Biochemist: The target is a cellulose binding domain-containing protein from Nonomuraea: MTRRRTSRLARVTAALAGAIVLIATYASPAQATIIACEWEKVSSWTNGFQIKVTLINDPIPVDGWTATWTWDDGTKVTSAWDAIVTQPGQSVSAGNQSYNGYIPSSGRVSFGFLATGVSDGHGGGLRVNGGPLLPC

The starting antibody Fv, numbered sequentially along each chain, is: VH: QITLKESGPTLVKPTQTLTLTCTFSGFSLSTSGMNGSWIRQPPGKALEWLASILSVDIKYYNPSLKSRLTVTKDTSKNQVVLTMTNMDPVDTATYYCARNYVGYFDYWGQGTLVTVSS VL: DIQMTQSPSSLSTSVGDRVTITCRASQDVKELLAWYQQKPGKAPKLLIYDATSLQSGVASRFSGSGSGTDFTFTISSLQPEDVATYFCQQRRSKPYTFGQGTKLEIK

Predicted structure:
Amino acid sequence: MTRRRTSRLARVTAALAGAIVLIATYASPAQATIIACEWEKVSSWTNGFQIKVTLINDPIPVDGWTATWTWDDGTKVTSAWDAIVTQPGQSVSAGNQSYNGYIPSSGRVSFGFLATGVSDGHGGGLRVNGGPLLPC
Amino acid sequence: QITLKESGPTLVKPTQTLTLTCTFSGFSLSTSGMNGSWIRQPPGKALEWLASILSVDIKYYNPSLKSRLTVTKDTSKNQVVLTMTNMDPVDTATYYCARNYVGYFDYWGQGTLVTVSS
Amino acid sequence: DIQMTQSPSSLSTSVGDRVTITCRASQDVKELLAWYQQKPGKAPKLLIYDATSLQSGVASRFSGSGSGTDFTFTISSLQPEDVATYFCQQRRSKPYTFGQGTKLEIK
């Protein structure tokens, strides 16, 4: 009884790399972009505020998103929902949760957070997946 | 290969409604993720953004003119349409359509001069 | 509304010279600024986006710099075909607004 039969199964698993060919040949980064975003201050109070961000996608679905921006000031994100948020220094990264990483064609996704500070601004435009600066 | 062309009247009387059509060639509004916009330029003056319509049918208007503007699209004809009510001689300008890429205008039509005069 | 002010309003210089045009925003626009060229009788053409990024197909003699409220557009060596009016435009907030333009001529 030889283990060479498992090497034929490994060849079959290597042949399943054909899905990689489909992904590589049909990817079009110029068409799969967030075309707009909305930055809404939902409420504010002494030393804090709440923001809702909406990302608007067209024409190609996005599978997995990361929004990035930089604060101008000492603003700190203190809690977030519908995104996983980290903030080393003044740089913010907001990545999708497991349940909202897919944005269909003509679809949108929102996330929210609380922050400390009196500033109502964001650090500038925000990028999604290393794309162009969005004007929100 | 990508072209935009404005069409509509070149002379409009005061109080009348202007309707301009932008026809896109070389790409599809429905499948490209690209947005249409209208910008005007009075003779010898700065460009003024009027309106944008996104591929997802979201519309933005210059607040100073919002009560007078309507932007629509017809994806079957690959067209964006601007309607501007209550025209006045100060609205005399060259009207451009442009493709909007996240607030930049990367392709422009030739423009059409619209004169508002009695 | 964010006002965009360009300087100078007009400029006449020689082929081969370095040209510098400035644009000032009345409010912080971050890097959300573009530069356009408009040749006489033609529609505007996008040259620079996001303050410093050169649009595809645009000659490398054109460049942009700055952020916030103060921006500079540069032609490193003026060519005869660069006779045009140049505009900055902010997209930080709606309405999107343009500078009044700088008319560039050759002596």
């Amino acid at each position: 009884m030889t283990r060479r039969r498992t090497s034929r199964l490994a060849r079959v698993t290597a042949a399943l790399a054909g899905a990689i060919v489909l992904i590589a040949t049909y990817a079009s980064p110029a068409q799969a972009t967030i075309i707009a975003c909305e930055w809404e201050k939902v409420s504010s109070w002494t030393n804090g505020f709440q923001i809702k961000v909406t990302l608007i996608n067209d024409p190609i679905p996005v599978d997995g998103w990361t929004a990035t921006w930089t604060w101008d000031d000492g603003t700190k994100v203190t809690s977030a929902w519908d995104a996983i948020v980290t903030q080393p220094g003044q740089s913010v990264s907001a990545g999708n949760q497991s349940y909202n990483g897919y944005i269909p064609s003509s679809g949108r996704v929102s996330f929210g957070f609380l922050a400390t500070g009196v500033s109502d601004g964001h650090g500038g435009g925000l990028r999604v997946n290393g794309g162009p600066l969005l004007p929100c | 290969q990508i072209t935009l062309k404005e069409s509509g009247p070149t002379l409009v009387k005061p109080t009348q409604t202007l309707t301009l059509t932008c026809t896109f060639s070389g790409f599809s509004l429905s499948t490209s993720g690209m947005n249409g916009s209208w910008i005007r330029q009075p003779p010898g003056k700065a460009l003024e953004w009027l309106a944008s319509i996104l591929s997802v049918d979201i519309k933005y208007y210059n607040p100073s003119l919002k009560s007078r503007l309507t932007v629509t699209k017809d994806t079957s004809k690959n067209q964006v349409v601007l309607t501007m009510t209550n025209m006045d001689p100060v609205d005399t300008a060259t009207y451009y359509c442009a493709r909007n890429y996240v607030g930049y205008f990367d392709y422009w039509g030739q423009g059409t001069l619209v004169t508002v005069s009695s | 509304d964010i006002q965009m002010t360009q300087s100078p309003s007009s400029l006449s210089t020689s082929v081969g010279d370095r040209v510098t045009i400035t644009c000032r925003a009345s409010q912080d626009v971050k890097e959300l600024l573009a530069w356009y060229q408009q040749k006489p009788g033609k529609a505007p053409k996008l040259l620079i986006y996001d303050a410093t990024s050169l649009q595809s197909g645009v000659a490398s003699r054109f460049s942009g710099s700055g952020s916030g409220t103060d921006f500079t557009f540069t032609i490193s060596s003026l060519q005869p075909e660069d006779v045009a009016t140049y505009f900055c435009q902010q997209r930080r907030s709606k309405p999107y607004t343009f500078g009044q333009g700088t008319k560039l001529e050759i002596k």

Structural biologist: All the structures and binding effects we discuss are computed predictions, not measurements.

Biochemist: The first round is VH S32L/V56Q. What happens?

Structural biologist: VH Ser32 in CDR-H1 grazes target Pro59, while VH Val56 in CDR-H2 nestles among target Ile35, Ile56, Asp58 and Ser106. Predicted affinity decreases sharply, so the starting design remains our reference. The leucine meets target Gln31, and the glutamine hydrogen-bonds to target Arg108 and the Ser106 backbone. These probably cannot repay the loss of the valine's packing, the VH Ser55 hydrogen bond to target Asp58, and the VL Lys30 salt bridge to target Asp72.

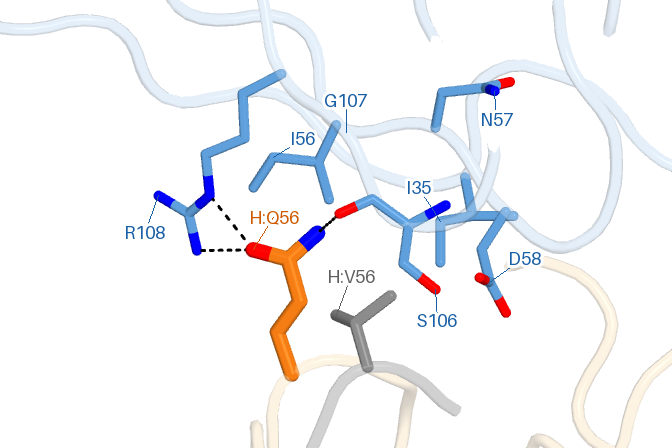
VH V56Q, with the old side chain gray, the new one orange, and target residues including Ile35, Ile56, Ser106 and Arg108 blue. Here and below, any dashes link polar atoms that lie close in one sampled model; a bond that most other predictions lack is treated as absent in the text.

Biochemist: What about VL R91Y, in CDR-L3?

Structural biologist: The arginine hydrogen-bonds to the backbone of target Leu133. Replacing it brings a large decrease in predicted affinity. The variant cannot be placed reliably on the target, so blaming that bond is only a guess.

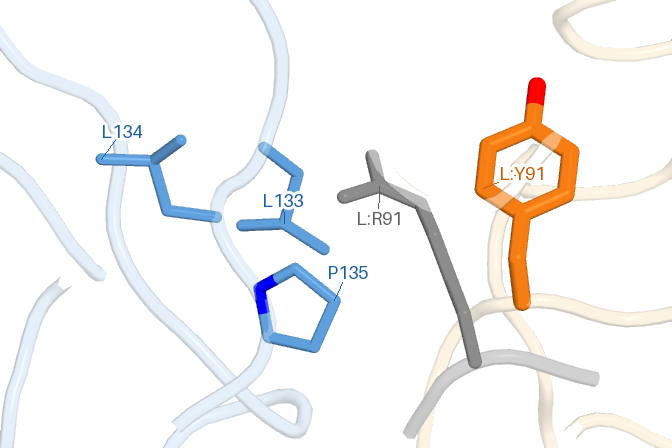
VL R91Y beside target Leu133, Leu134 and Pro135.

Biochemist: And VH L29S, in CDR-H1?

Structural biologist: That leucine has no consistent contact with the target. Predicted affinity increases, and this becomes the reference. The serine just brushes target Pro59, too little to explain the gain, though the loop may settle differently.

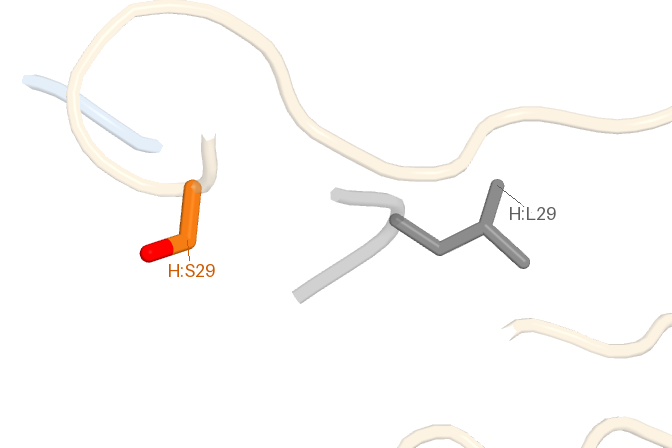
VH L29S, with the old binder laid onto the new pose and no target residue close enough to draw.

Biochemist: How does VH G33Y/I58M compare?

Structural biologist: VH Gly33 lightly touches target Asp58 and Pro59, and VH Ile58 rests against target Ile56. Predicted affinity decreases, so neither mutation stays. The tyrosine lies against target Pro59 and the methionine keeps the isoleucine's partner, but the binder shifts and VL Lys30 loses its salt bridge. That may outweigh the added packing.

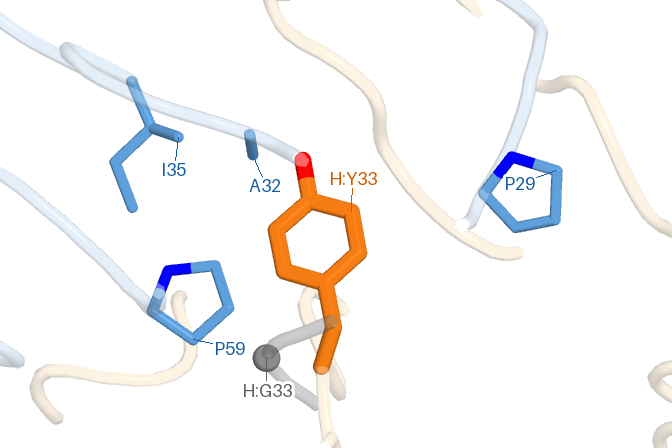
VH G33Y near target Pro29, Ala32, Ile35 and Pro59, with the old binder laid onto the new pose.

Biochemist: What does VH T31Y do?

Structural biologist: This CDR-H1 threonine only skims target Pro59. Predicted affinity is essentially unchanged, and the reference stands. The binder moves, but the tyrosine finds no lasting partner, which suggests the position contributes little.

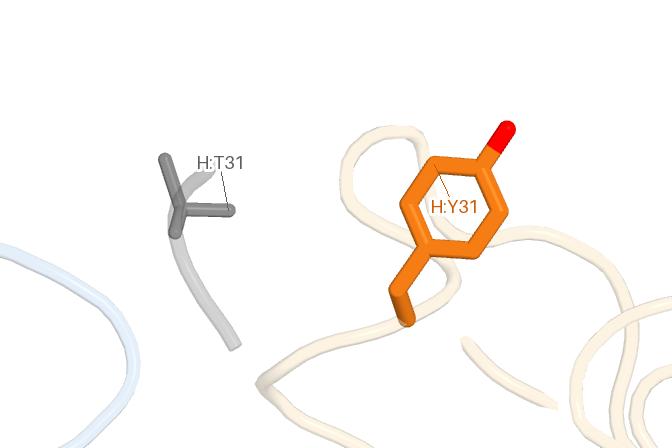
VH T31Y, with the old binder superimposed on the new pose and no target residue within drawing range.

Biochemist: Next is VH I58E.

Structural biologist: The CDR-H2 isoleucine makes a nonpolar contact with target Ile56. With glutamate, predicted affinity decreases steeply, and no dependable bound structure emerges. A carboxylate would plausibly pay to shed water beside that hydrophobic side chain and get little back.

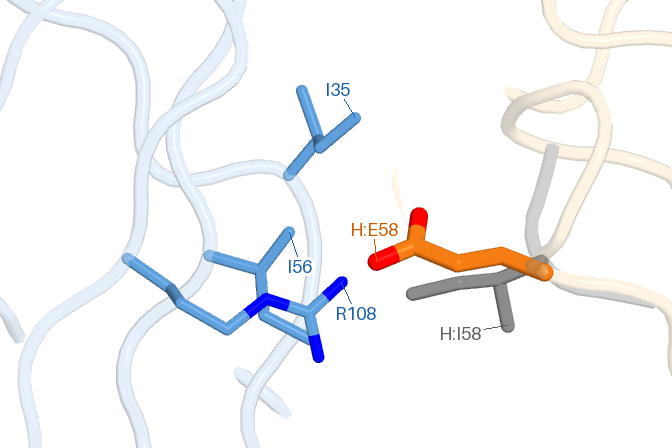
VH I58E laid onto the earlier design's pose, near target Ile35, Ile56 and Arg108.

Biochemist: What about VH S32Y together with VL R91Y?

Structural biologist: The serine grazes target Pro59, and the arginine bonds to the target Leu133 backbone. Predicted affinity increases, and both mutations enter the reference. Each tyrosine makes only glancing contact, the VH one with target Pro59 and the VL one with target Leu133 and Pro135. However, VL Asp50 gains a salt bridge to target Arg127, plus packing and a backbone hydrogen bond with target Leu133, so the benefit may be indirect. VL R91Y alone fares badly in the starting design, so context seems to matter, and we cannot credit either mutation separately.

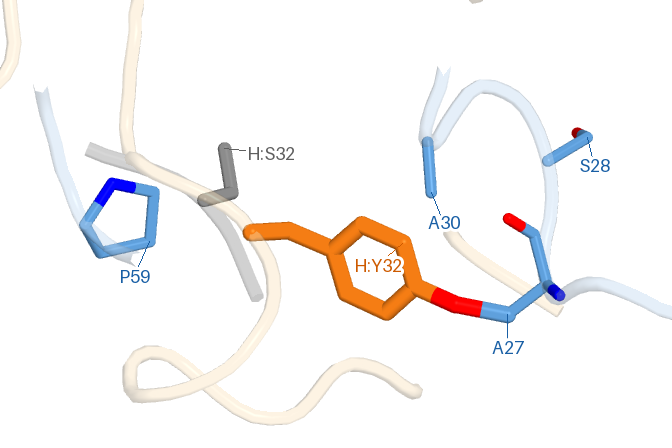
VH S32Y near target Ala27, Ser28, Ala30 and Pro59.

Biochemist: Then what happens with VH Y32G?

Structural biologist: The tyrosine has just that faint contact with target Pro59. Predicted affinity holds about level, and the reference keeps tyrosine. Glycine brushes the same proline, suggesting that the previous gain does not depend on this ring.

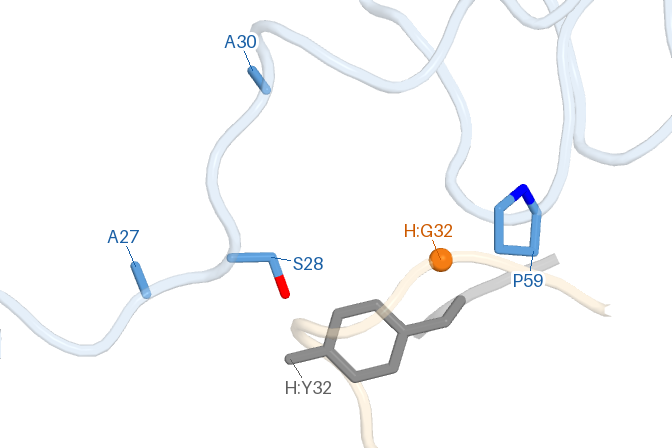
VH Y32G near target Ala27, Ser28, Ala30 and Pro59.

Biochemist: And VH Y101W, in CDR-H3?

Structural biologist: The tyrosine lies against target Gln31 and Pro132 and hydrogen-bonds to the target backbone at Gln31 and Ala32. There is little change in predicted affinity, so tyrosine stays. Tryptophan rests on target Ala32, while VL Asp50 picks up target Pro132. New packing may roughly offset the lost bonds.

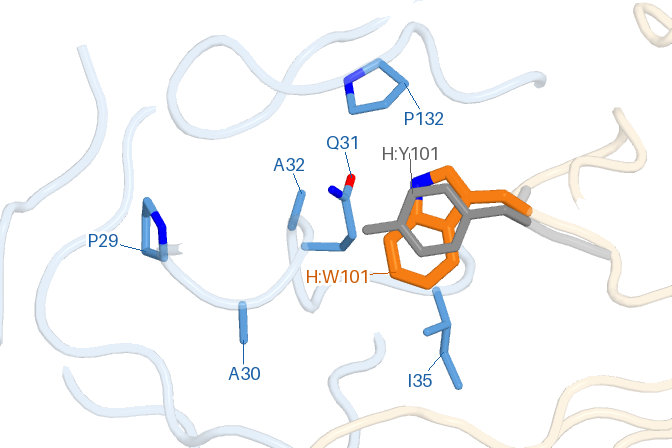
VH Y101W among target Gln31, Ala32, Ile35 and Pro132.

Biochemist: How does VH S55D fare?

Structural biologist: This CDR-H2 serine hydrogen-bonds to target Asp58. Predicted affinity decreases greatly, leaving no trustworthy model of the complex. The likely reason is that a hydroxyl able to donate a hydrogen bond gives way to a negative charge facing another negative charge.

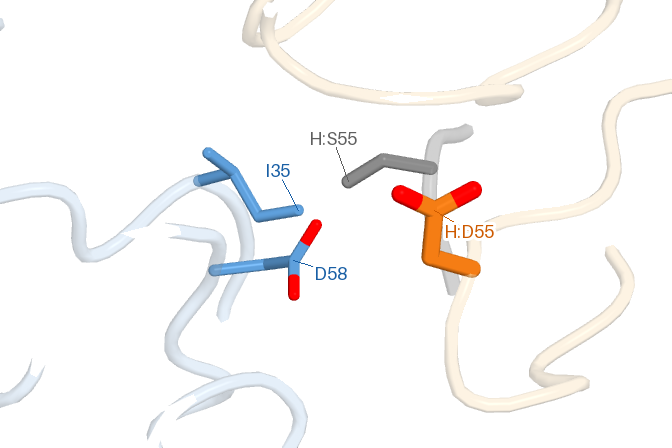
VH S55D beside target Ile35 and Asp58.

Biochemist: The next round is VH L54V/Y107R.

Structural biologist: VH Leu54 in CDR-H2 lightly touches target Ile35 and Ala36, and VH Tyr107 in CDR-H3 has no stable target contact. The pair decreases predicted affinity severely, and the binder's placement becomes uncertain. Such sparse contacts don't explain it, although either residue might support its loop's shape.

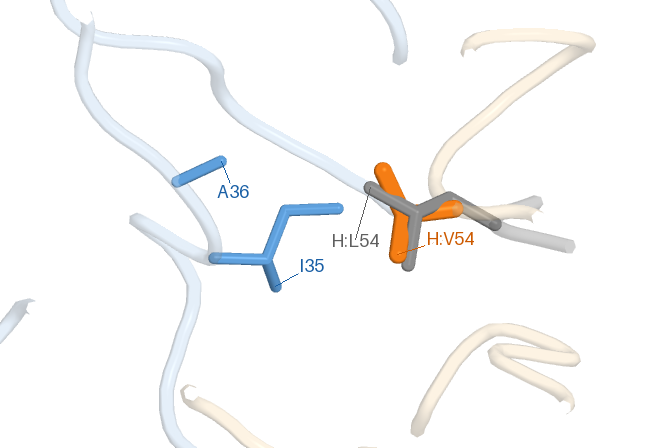
VH L54V beside target Ile35 and Ala36.

Biochemist: What about VL R92S?

Structural biologist: This CDR-L3 arginine skims target Gly124 and Pro135. Predicted affinity stays about the same, and the mutation is not kept. Serine still grazes the proline, so the long, charged side chain seems dispensable in this design.

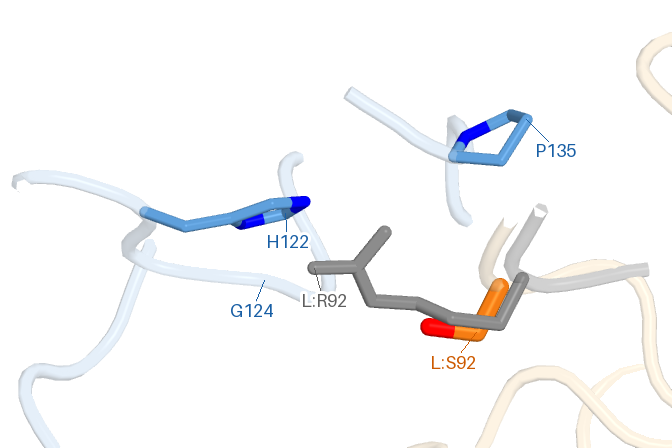
VL R92S near target His122, Gly124 and Pro135.

Biochemist: And VH L54G on its own?

Structural biologist: Again, the leucine only just reaches target Ile35 and Ala36. A large decrease in predicted affinity follows, with no reliable binding arrangement. Glycine removes bulk and frees the backbone, so I suspect the leucine braces CDR-H2 for its neighbours' contacts.

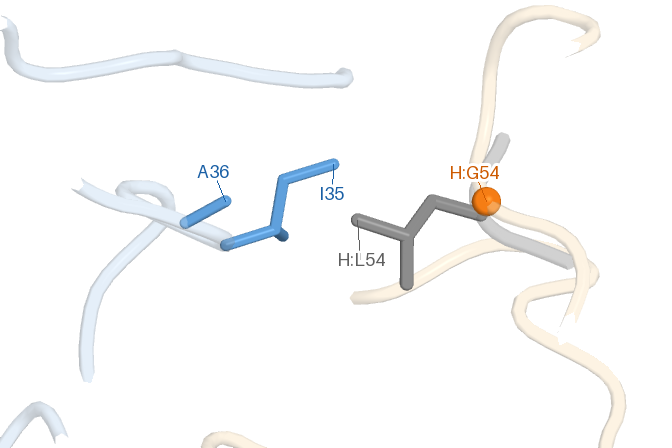
VH L54G laid onto the earlier design's pose, beside target Ile35 and Ala36.

Biochemist: What does VH G33S/L54F do?

Structural biologist: The glycine sits at the edge of target Asp58 and Pro59, and the leucine at the edge of target Ile35 and Ala36. Predicted affinity decreases sharply. The new serine hydrogen-bonds to target Asp58, the phenylalanine presses against target Ile35 and Ala36, and the shifted binder gains other contacts, including a hydrogen bond from VH Tyr60 to target Glu38. But VH Ser55 loses its bond, and VH Val56 loses target Ile35 and Asp58. The original CDR-H2 arrangement appears worth more than these replacements.

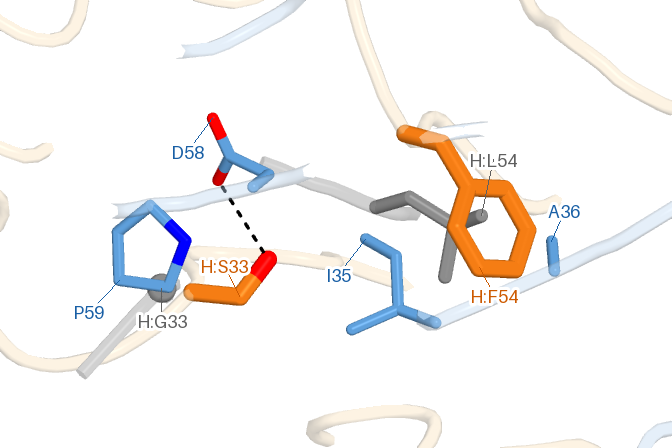
VH G33S/L54F with target Ile35, Ala36, Asp58 and Pro59.

Biochemist: How about VL L32F, in CDR-L1?

Structural biologist: The leucine sits against target Gly124, Leu133 and Pro135. Phenylalanine increases predicted affinity and joins the reference. It keeps those partners and adds target Gly125 and Leu134, probably because a broad, flat ring suits a patch of glycines and nonpolar residues. VL Arg92 also bonds to the target Pro135 backbone, and VH Val102 trades target Ile35 for Pro132. The gain comes even though VL Asp50 loses its salt bridge and hydrogen bond.

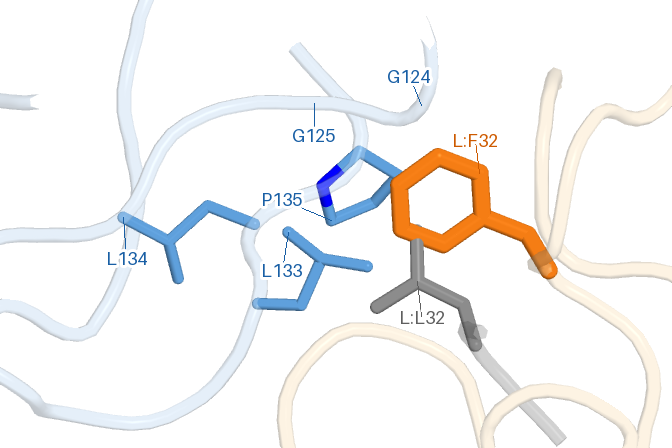
VL L32F with target Gly124, Gly125, Leu133, Leu134 and Pro135.

Biochemist: What happens with VH R99E?

Structural biologist: This CDR-H3 arginine makes no persistent contact with the target. Predicted affinity increases, giving a new reference. The glutamate makes none either, but VH Tyr101 gains target Ile35, while VH Val102 loses target Leu134 and VL Arg92 loses its hydrogen bond. The charge reversal may alter the loop or its electrostatics, but the contacts leave the cause unclear.

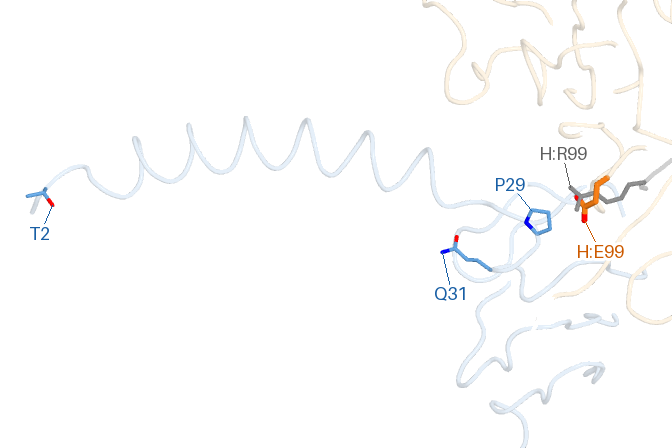
VH R99E with target Thr2, Pro29 and Gln31.

Biochemist: And VL F32L in this background?

Structural biologist: The ring spans target Gly124, Gly125 and Leu133 through Pro135. Going back to leucine decreases predicted affinity, so phenylalanine stays. Leucine holds only target Leu133 and Pro135, the binder shifts, and VL Glu31 loses its contact with target Leu133. This supports the idea that covering the whole patch matters.

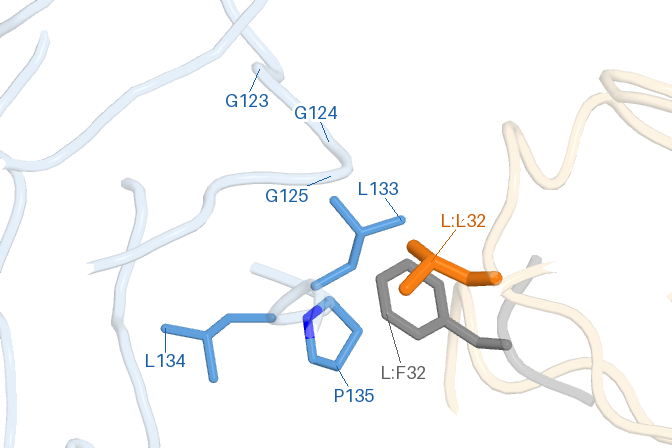
VL F32L with target Gly123 through Gly125 and Leu133 through Pro135.

Biochemist: Which design comes out best overall?

Structural biologist: The one carrying VH L29S/S32Y/R99E and VL L32F/R91Y. Its predicted affinity is far above the start's, and its interface is modelled with confidence. Its sequence is: VH: QITLKESGPTLVKPTQTLTLTCTFSGFSSSTYGMNGSWIRQPPGKALEWLASILSVDIKYYNPSLKSRLTVTKDTSKNQVVLTMTNMDPVDTATYYCAENYVGYFDYWGQGTLVTVSS VL: DIQMTQSPSSLSTSVGDRVTITCRASQDVKEFLAWYQQKPGKAPKLLIYDATSLQSGVASRFSGSGSGTDFTFTISSLQPEDVATYFCQQYRSKPYTFGQGTKLEIK

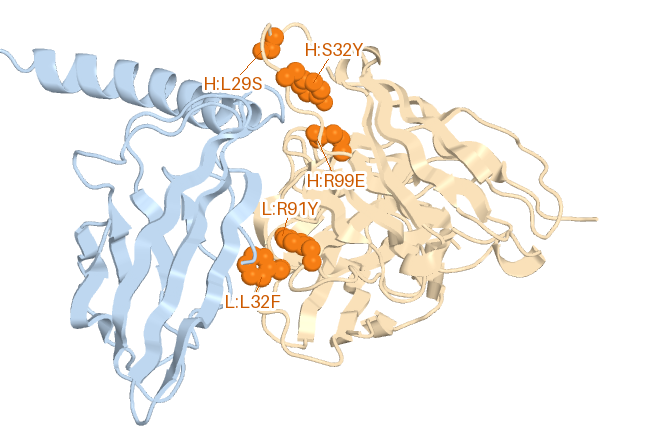
The whole final complex, with the target pale blue, the binder pale orange, and side chains that differ from the start as orange spheres.

Biochemist: So what does this target want from a binder?

Structural biologist: The predictions favor nonpolar packing supported by specific polar contacts. In CDR-H2, that means a small hydrogen-bond donor, VH Ser55, facing target Asp58, and a compact hydrophobic residue, VH Val56, against target Ile35 and Ile56. In CDR-L1, they favor the aromatic VL Phe32 across target Gly124, Gly125 and Leu133 through Pro135, with VL Glu31 against target Leu133 and the positive VL Lys30 paired with target Asp72.

In CDR-H3, VH Tyr101 covers target Ala32, Ile35, Pro132 and Leu134, and tryptophan does about as well there in an earlier background. VH Val102 adds packing with target Pro132, while VH Ile2 and Tyr107 meet target Pro29. Serine at VH 29 and glutamate at VH 99 are also favored, apparently indirectly.

The predictions argue against acidic residues at VH 55 or 58 and against shrinking VL Phe32 to leucine. They also favor keeping VH Leu54, since every variant replacing it fares far worse, and avoiding new contacts that come at the expense of the VH Ser55 hydrogen bond or the VL Lys30 salt bridge.